# Supplementary Note: Stepwise Mutation of a Two-Helix Minibinder Against a Peptidase M23 Protein

## Starting design

The target is Peptidase M23 from Bacteroidota; the chain used here may be only one domain of it. The effects on binding described below are plausible, but they are computed, as are the structures, and none has been measured.

Target sequence: MKNTYTKLLALSVFSATAFIACDSPAKKVEHATENLSEAKAELSQAQKDSVLDYETFKNESELRIAKNEEFIMAYKERMKKTKKELKEADQKMVDELEQKNINMRKKIEEFRTDGKDKWVDFKIEFNHDMDELGSAIKDLTVKNTH

Starting binder sequence: NEEIRRQIRRLRRKLRRQIQELSDLEEELEEVEAEGDPDNAALIAAMRRRVALLERNIAHIAARIIALEVELAQQ

Structure prediction before any mutation:
Amino acid sequence: MKNTYTKLLALSVFSATAFIACDSPAKKVEHATENLSEAKAELSQAQKDSVLDYETFKNESELRIAKNEEFIMAYKERMKKTKKELKEADQKMVDELEQKNINMRKKIEEFRTDGKDKWVDFKIEFNHDMDELGSAIKDLTVKNTH
Amino acid sequence: NEEIRRQIRRLRRKLRRQIQELSDLEEELEEVEAEGDPDNAALIAAMRRRVALLERNIAHIAARIIALEVELAQQ
């Protein structure tokens, strides 16, 4: 049900460039009220672009983190189903990668700065760390499963 | 106006990719759920979290495209 609604919403954007909202009168008043309360705290265009950039980066990063979690959980379930016991070193490696993934989520959630240079540096370092983490997780799954 | 059109094109490509990713993930989730193995509970939960994130992101991208199309029409 929810997945069908999401796909229908996305398809209507592709099929029709104008979204037609046949909202009830109460919802139209709610939308207008929300617009008035937000619109008068106007941001410069550069500030608006910076907010969109952060949200885009955060959303993409959260997806990468969620995919890493899935790889880790799939690996754990495969080892459990094959009754293959992990050695202590392998268990420590799994735990370290899982904790690093959690720490990356905390980093993006906790990032606070309005300095453009610090934001660019953060993105570069964060992407580099995410790439290394993703590679280490893939090495874990390939190295241990053949 | 040309910058706005470029943003719309980039967002539409991203939207298409995430819709495909969501469709693939839902198919994988159905297969895992059909096994009926209680040992898959943690994996299923992780897959459902990514489904929810994709649905949220798709809705946000669609809303951004609509907002940009309205802005373009007002030029």

The binder has 75 residues folded as two helices joined by a short loop around Asp37. In the modelled complex, both helices lie against helical parts of the target. Near the target's N-terminus, the binder's Leu15 and Ile19 pack against Ala10, Arg12 and Arg16 against Phe14, and Ile65 and Ile66 against Val13. Further along the target, Leu54 packs on Leu63, Ala46 on Glu70 and Met73, and Leu43 on Ala74. Charged pairs surround these contacts: binder Lys14 with target Glu60, Arg49 with Glu69, Arg50 with Glu70, Arg56 with Glu62, Glu26 with Lys7, and Glu35 and Asp37 with Lys81. Each step below is compared with the running best, which at first is this design.

## 1. Arginine in place of Leu54

Leu54 sits on helix 2 of the binder, where it packs on Leu63 of the target. The mutation exchanges an oily side chain for a long, positively charged one.

Arginine in place of Leu54, applied to this binder, is predicted to yield a much looser binder of the target. The model no longer settles on a dependable arrangement, so no new contacts can be read. A likely reason is that a charged group is poorly suited to the space beside the target's nonpolar Leu63. The running best remains the starting design.

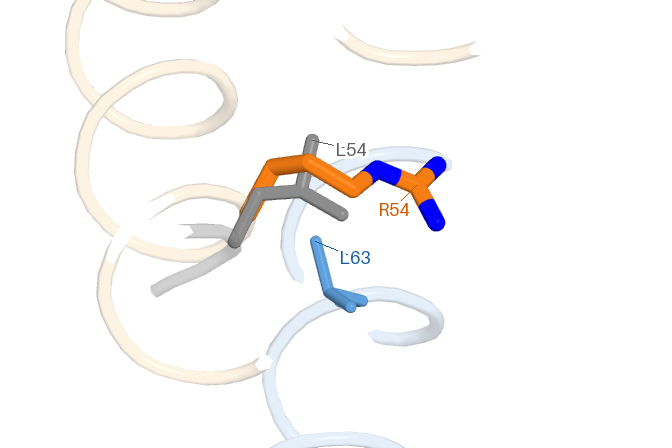
Close-up of arginine in place of Leu54, with target residue Leu63 drawn; the old side chain is gray, the new one orange and the target blue. In every panel, a dashed line is a polar contact in that particular model; only those that persist from model to model count as bonds in the text.

## 2. Phenylalanine in place of Leu25, isoleucine in place of Leu53, glutamine in place of Asn57

Leu25, on helix 1, lightly touches target Glu70. Leu53, on helix 2, makes slight contact with Glu62, Leu63 and Ala66, and Asn57, one turn further on, packs on Asn59. The three mutations are made together.

In comparison to the running best, the binder carrying all three shows a large predicted loss of affinity for the target. Again the model gives no reliable placement, so the contacts cannot explain the loss, nor can it be assigned to any one of the three. The starting design stays the running best.

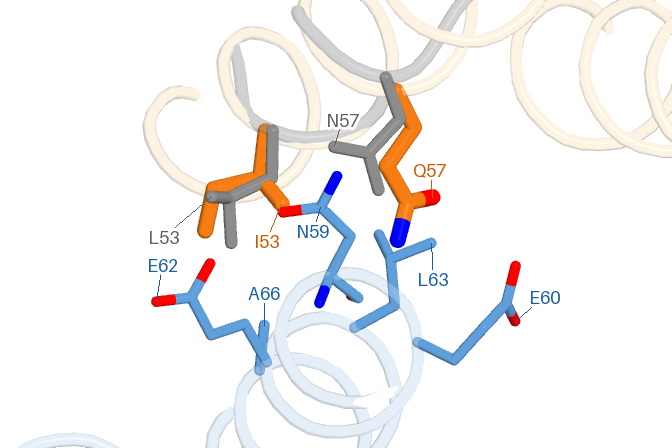
Close-up of isoleucine in place of Leu53 and glutamine in place of Asn57, laid onto the earlier design's pose, with target residues Asn59, Glu60, Glu62, Leu63 and Ala66 drawn.

## 3. Serine in place of Asn57

This step returns to Asn57, the helix 2 residue that packs on target Asn59, and changes it alone. Serine is also polar, but smaller.

The variant with serine in place of Asn57 is predicted to bind the target much better. Ser57 still packs on Asn59, and the binder's His60 now packs on Thr56. Against that, Gln18 loses its hydrogen bond to Glu60 and Arg49 its salt bridge with Glu69. The contacts alone do not account for so large a gain; the smaller side chain may simply fit more easily here. Serine at position 57 is carried forward in the new running best.

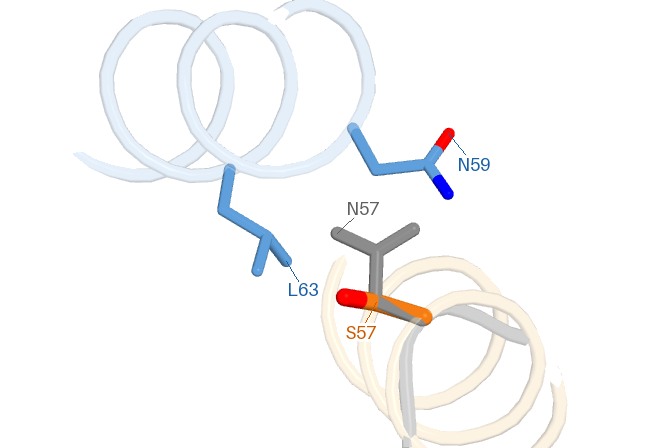
Close-up of serine in place of Asn57, with the old binder laid onto the new pose and target residues Asn59 and Leu63 drawn.

## 4. Tyrosine in place of Lys14

Lys14, on helix 1, packs on Thr56 and Glu60 of the target and forms a salt bridge with Glu60. Tyrosine brings an aromatic ring but no positive charge.

Once tyrosine replaces Lys14, the interaction between this binder and the target is predicted to weaken. Tyr14 makes only slight contact with Glu60. Elsewhere, Arg49 regains its salt bridge with Glu69, but Asn40 loses its hydrogen bond to Lys81 and His60 its packing on Thr56. The probable cause is the loss of a positive charge facing an acidic target residue. The running best keeps Lys14.

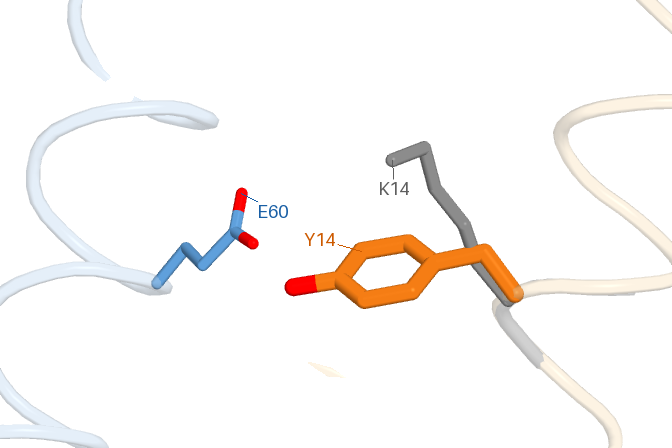
Close-up of tyrosine in place of Lys14, with the old binder laid onto the new pose and target residue Glu60 drawn.

## 5. Serine in place of Asn40 and glycine in place of Ala42

Both positions lie near the start of helix 2. Asn40 hydrogen-bonds to target Lys81, and Ala42 packs on Met73.

Relative to the running best, this pair of mutations is predicted to make the binder a better binder of the target. Ser40 turns to Glu77, packing on it and hydrogen-bonding to it, while Gly42 has little left to offer Met73. Asp37 now packs on Lys81, although Glu28 and Glu35 come close to the like-charged Glu70 and Glu77. The new hydrogen bond may contribute, but the two mutations are not separated. Both join Ser57 in the new running best.

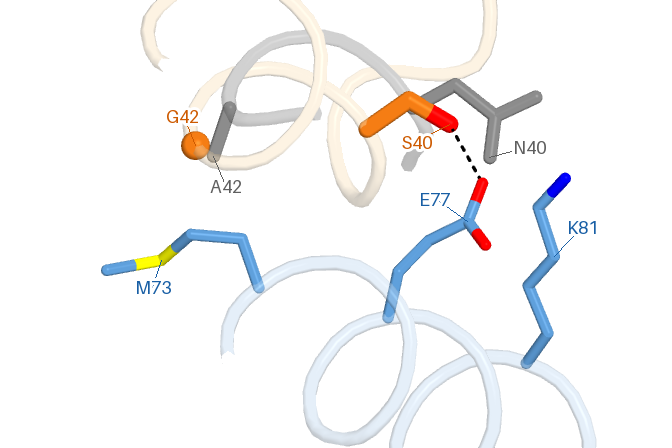
Close-up of serine in place of Asn40 and glycine in place of Ala42, with target residues Met73, Glu77 and Lys81 drawn.

## 6. Isoleucine in place of Glu26, phenylalanine in place of Arg50, alanine in place of Leu53

Glu26, on helix 1, packs on and hydrogen-bonds to target Asn3 and pairs with Lys7. On helix 2, Arg50 packs on Ala66 and Lys67 and forms a salt bridge with Glu70, while Leu53 packs on Glu62 and Leu63.

The three mutations, applied together to this binder, are predicted to yield a binder of the target equivalent to the running best. The pose shifts. Ile26 packs on Tyr5, Phe50 spreads over Leu63, Ala66, Lys67 and Glu70, and Ala53 keeps to Leu63. Glu21 gains a salt bridge with Lys67 and Arg56 one with Glu62, while Asp37 loses its pairing with Lys81. Added packing and new charge pairs may offset the ones given up. The running best is unchanged.

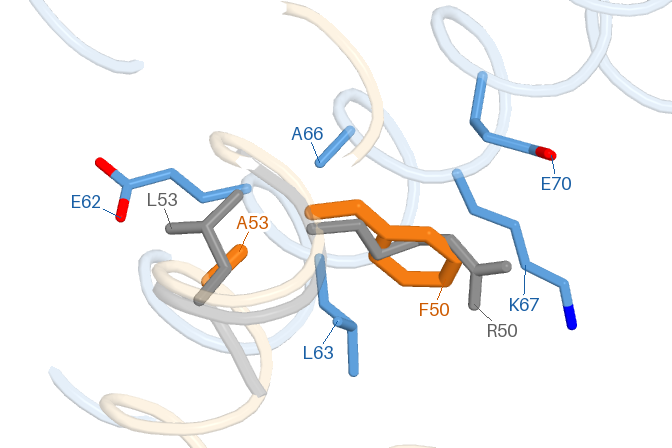
Close-up of phenylalanine in place of Arg50 and alanine in place of Leu53, with target residues Glu62, Leu63, Ala66, Lys67 and Glu70 drawn.

## 7. Proline in place of Met47, glycine in place of Arg64, serine in place of Glu69

All three residues are on helix 2. Met47 packs on target Glu70, Arg64 packs on Leu52 and hydrogen-bonds to Thr56, and Glu69 lightly touches Val13.

In comparison to the running best, the binder carrying these mutations shows a large predicted loss of affinity for the target. The pose shifts, and all three new residues make only light contact. Glu35 loses its salt bridge with Lys81, and Arg50 ends up near the like-charged Lys67. Proline is a known disruptor of helices, which may matter in the middle of this one, though the mutations are not tested apart. The running best stands.

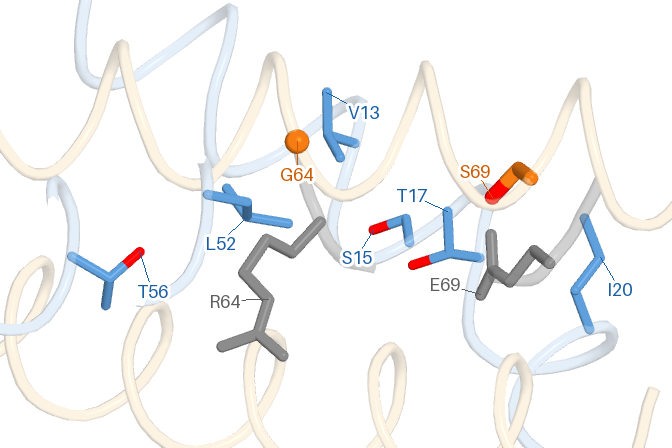
Close-up of glycine in place of Arg64 and serine in place of Glu69, with target residues Val13, Ser15, Thr17, Ile20, Leu52 and Thr56 drawn.

## 8. Histidine in place of Ile58

Ile58, on helix 2, packs on Thr6 near the target's N-terminus. Histidine is more polar.

The variant with histidine in place of Ile58 is predicted to bind the target about as well. His58 has no lasting contact with the target, the pose shifts, and Arg56 gains a salt bridge with Glu62. That new charge pair may make up for the lost packing. Ile58 stays in the running best.

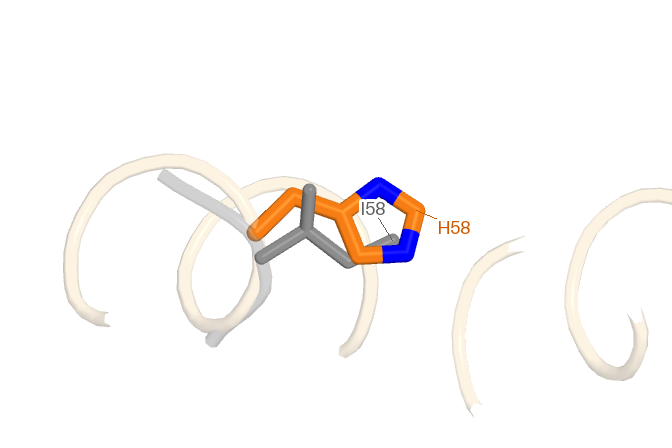
Close-up of histidine in place of Ile58, with the old binder laid onto the new pose and no target residue near enough to be drawn.

## 9. Valine in place of Arg12, valine in place of Ile19, arginine in place of Glu35

These are helix 1 positions. Arg12 packs on target Phe14 and Ile19 on Ala10. Glu35 forms a salt bridge with Lys81 but also lies near the like-charged Glu77.

Once the three mutations are introduced, the interaction between this binder and the target is predicted to persist essentially unaltered. Val12 still packs on Phe14, and Val19 touches Ala10 only lightly. Arg35 reverses the earlier arrangement, pairing with Glu77 while sitting near Lys81. One favorable and one unfavorable charge contact thus replace another such set, which may be why little changes. The running best is retained.

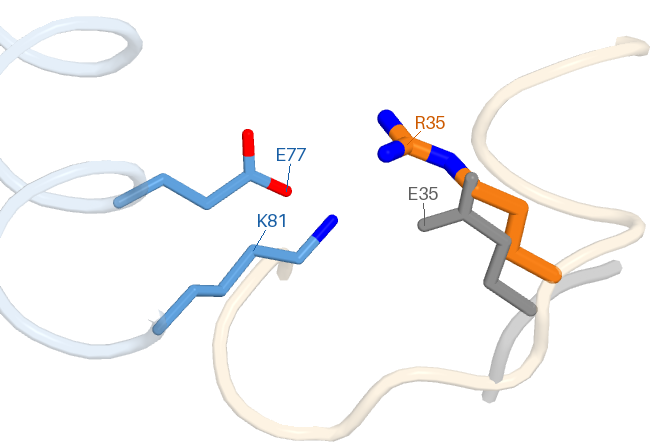
Close-up of arginine in place of Glu35, with target residues Glu77 and Lys81 drawn.

## 10. Histidine in place of Lys14 and proline in place of Asp37

Lys14 packs on target Glu60 and forms a salt bridge with it. Asp37, in the loop between the helices, does the same with Lys81.

Relative to the running best, this pair of mutations is predicted to make the binder a poorer binder of the target. His14 still packs on Glu60 and hydrogen-bonds to it, but Pro37 just grazes Glu77. Glu35 loses its salt bridge with Lys81, and Asp39 its packing on Lys80. The loss of charge pairing with Lys81 is a plausible cause, though the two mutations are not separated. Lys14 and Asp37 stay.

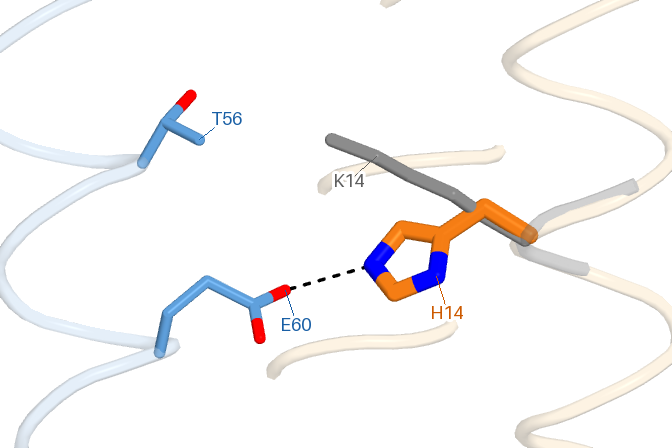
Close-up of histidine in place of Lys14, with target residues Thr56 and Glu60 drawn.

## 11. Leucine in place of Arg50, alanine in place of Leu53, lysine in place of Ala63

On helix 2, Arg50 packs on target Ala66 and Lys67 and pairs with Glu70, and Leu53 packs on Glu62 and Leu63. Ala63 has no steady contact with the target.

The three mutations, applied to this binder, are predicted to yield a tighter binder of the target. Leu50 packs on Ala66, Lys67 and Glu70, Ala53 keeps its packing on Leu63, and Lys63 remains free of the target. Glu21 gains a salt bridge with Lys67 and Leu43 packs on Glu77, while Asp37 loses its contacts with Lys81. Nonpolar packing by Leu50 may help, but the gain belongs to the set. All three are carried forward in the new running best.

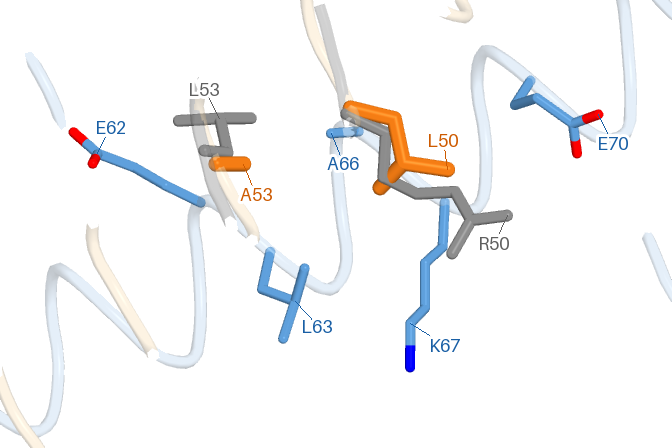
Close-up of leucine in place of Arg50 and alanine in place of Leu53, with target residues Glu62, Leu63, Ala66, Lys67 and Glu70 drawn.

## 12. Glutamate in place of Ile66 and isoleucine in place of Val70

Ile66, late in helix 2, packs on Val13 and Val29 of the target. Val70, one turn on, has no steady contact.

In comparison to the running best, the binder carrying both mutations shows no predicted change in affinity for the target. Neither new residue holds a lasting contact, but the side chain of His60 now hydrogen-bonds to the backbone of Thr56. That bond may offset the lost packing. The running best keeps Ile66 and Val70.

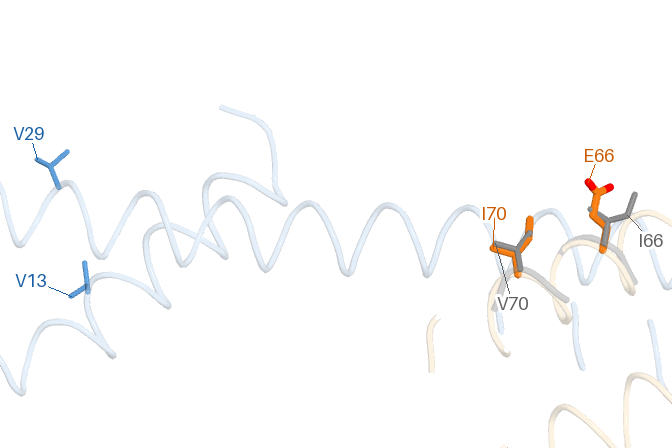
Close-up of glutamate in place of Ile66 and isoleucine in place of Val70, with target residues Val13 and Val29 drawn.

## 13. Glutamate in place of Ala62

Ala62, on helix 2, lightly touches target Val13. Glutamate is larger and negatively charged.

The variant with glutamate in place of Ala62 is predicted to bind the target about as well. Glu62 of the binder has no steady contact, and the pose shifts. The His60 side chain hydrogen-bonds to the backbone of Thr56, and Arg64 forms a salt bridge with target Glu60. Since Ala62 contributes little to begin with, its replacement plausibly costs little. Ala62 stays.

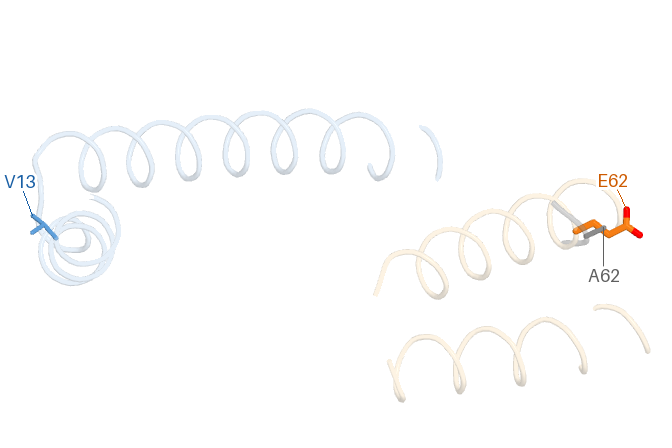
Close-up of glutamate in place of Ala62, with target residue Val13 drawn.

## 14. Glutamine in place of Arg12, phenylalanine in place of Ala53, methionine in place of Leu54

Arg12, on helix 1, lightly touches target Val13, Phe14 and Thr17. Ala53 and Leu54, on helix 2, both pack on Leu63.

Once these mutations are introduced, the interaction between this binder and the target is predicted to weaken greatly. Yet Gln12 packs on Phe14 and Thr17 and hydrogen-bonds to Thr17, Phe53 packs on Glu62 and Ala66, and Met54 still packs on Leu63. The contacts therefore do not explain the loss; the bulk of phenylalanine in alanine's place is one possible cause. The running best is unchanged.

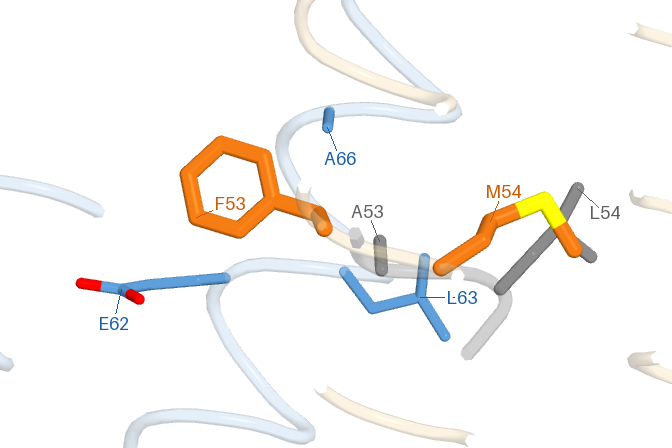
Close-up of phenylalanine in place of Ala53 and methionine in place of Leu54, with target residues Glu62, Leu63 and Ala66 drawn.

## 15. Glycine in place of Ala45

Ala45, on helix 2, has no steady contact with the target, and the mutation removes only its small side chain.

Relative to the running best, glycine in place of Ala45 is predicted to make the binder an equivalent binder of the target. Gly45 also makes no steady contact, which fits a position that takes little direct part in the interface. Ala45 is retained.

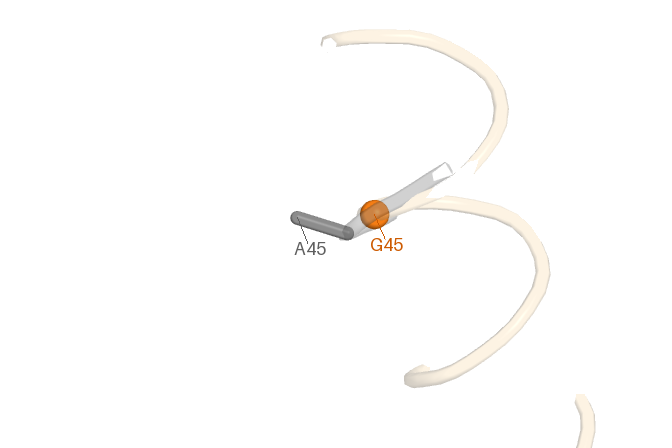
Close-up of glycine in place of Ala45, with no target residue near enough to be drawn.

## 16. Tyrosine in place of Leu43

Leu43, on helix 2, packs on target Met73, Ala74 and Glu77. Tyrosine adds an aromatic ring and a hydroxyl group.

Tyrosine in place of Leu43, applied to this binder, is predicted to yield a binder of the target equivalent to the running best. Tyr43 keeps all three contacts and adds packing and a hydrogen bond to Glu70, while Arg64 pairs with Glu60. The site apparently accepts a larger, partly polar side chain, but the added contacts bring no predicted gain. Leu43 stays.

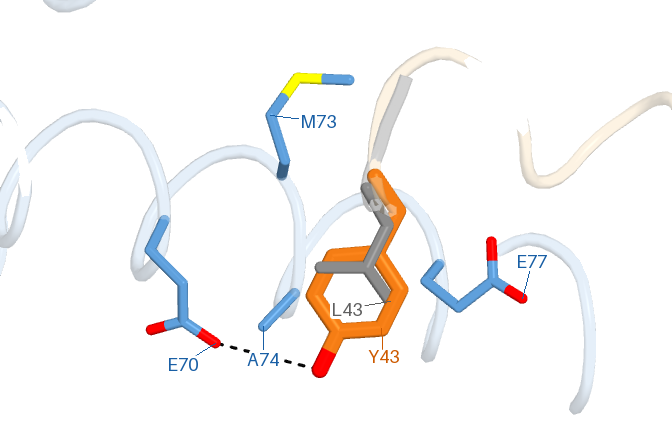
Close-up of tyrosine in place of Leu43, with target residues Glu70, Met73, Ala74 and Glu77 drawn.

## 17. Glutamate in place of Leu43 and tyrosine in place of Leu50

Leu43 packs on target Met73, Ala74 and Glu77, and Leu50, two turns along helix 2, on Ala66, Lys67 and Glu70.

In comparison to the running best, the binder carrying both mutations shows a large predicted loss of affinity for the target. Glu43 keeps only Ala74 and lies near the like-charged Glu70 and Glu77. Tyr50 holds its predecessor's contacts and adds Leu63. Charge repulsion at position 43 is the likelier cause, though Tyr50 is not tested alone. Both leucines remain in the running best.

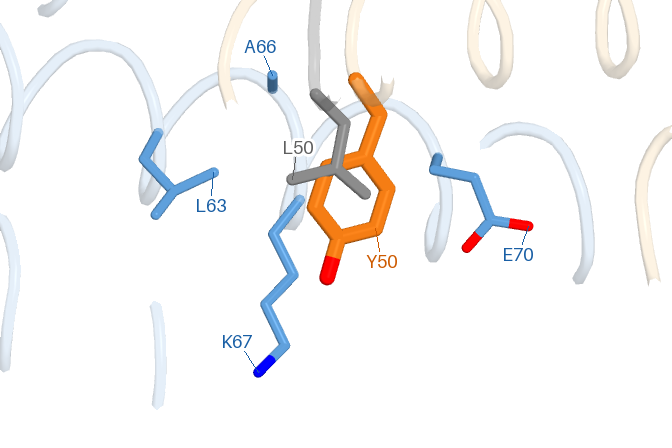
Close-up of tyrosine in place of Leu50, with target residues Leu63, Ala66, Lys67 and Glu70 drawn.

## 18. Aspartate in place of Glu26, aspartate in place of Glu35, arginine in place of His60

On helix 1, Glu26 forms a salt bridge with target Lys7, and Glu35 pairs with Lys81 while lying near Glu77. On helix 2, His60 packs on Glu55, Thr56 and Asn59 and hydrogen-bonds to Thr56.

The variant with these three mutations is predicted to bind the target much worse. Asp26 exchanges the Lys7 pairing for a hydrogen bond to Asn3, Asp35 keeps its salt bridge with Lys81, and Arg60 retains the packing and pairs with Glu55. The lost salt bridge and hydrogen bond may contribute, but the surviving contacts do not account for so large a drop. The running best is unchanged.

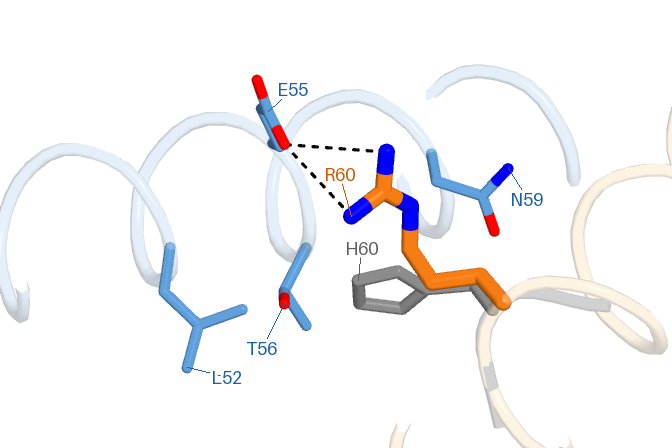
Close-up of arginine in place of His60, with target residues Leu52, Glu55, Thr56 and Asn59 drawn.

## Final design

The overall best is the design from step 11. It carries Ser40, Gly42, Leu50, Ala53, Ser57 and Lys63, and is predicted to bind far better than the starting design.

Final binder sequence: NEEIRRQIRRLRRKLRRQIQELSDLEEELEEVEAEGDPDSAGLIAAMRRLVAALERSIAHIAKRIIALEVELAQQ

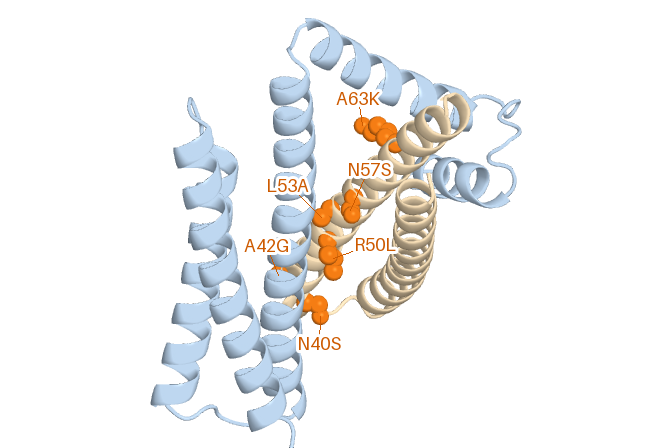
The whole final complex, with the target in pale blue, the binder in pale orange and the side chains that differ from the start as orange spheres.

## What this target wants from a binder

The predictions favor a nonpolar strip on helix 2 flanked by charges that complement the target. Leu54 should stay nonpolar beside target Leu63: arginine alone is heavily penalized there, and methionine appears only within a poor combination. Position 50 does well with leucine over Ala66, Lys67 and Glu70, and position 53 with small alanine, though both arrive in a set. Position 43 accepts leucine or tyrosine; glutamate, near Glu70 and Glu77, is best avoided, with the caveat that it is tested only alongside Tyr50.

Among polar positions, serine at 57 has the clearest support, since it is tested alone. Serine at 40 can hydrogen-bond to Glu77, but its benefit is not separated from that of Gly42. Lys14 suits acidic Glu60, and neither tyrosine nor, in a pair, histidine matches it. Arg49 and Arg56 likewise face Glu69 and Glu62, while Glu21 and Glu26 face Lys67 and Lys7. These pairings are sensible to keep, but not all are essential: isoleucine at 26 is tolerated in one combination, as is arginine at 35 in another.

Positions 45, 58 and 62 tolerate the single changes tried, and 66 tolerates glutamate alongside a change at 70, so they offer room for other needs. The predictions advise against placing a charge beside Leu63 or more negative charge near Glu70 and Glu77. They also counsel caution with proline within helix 2 and with bulk at position 53, where the evidence comes only from combined mutations.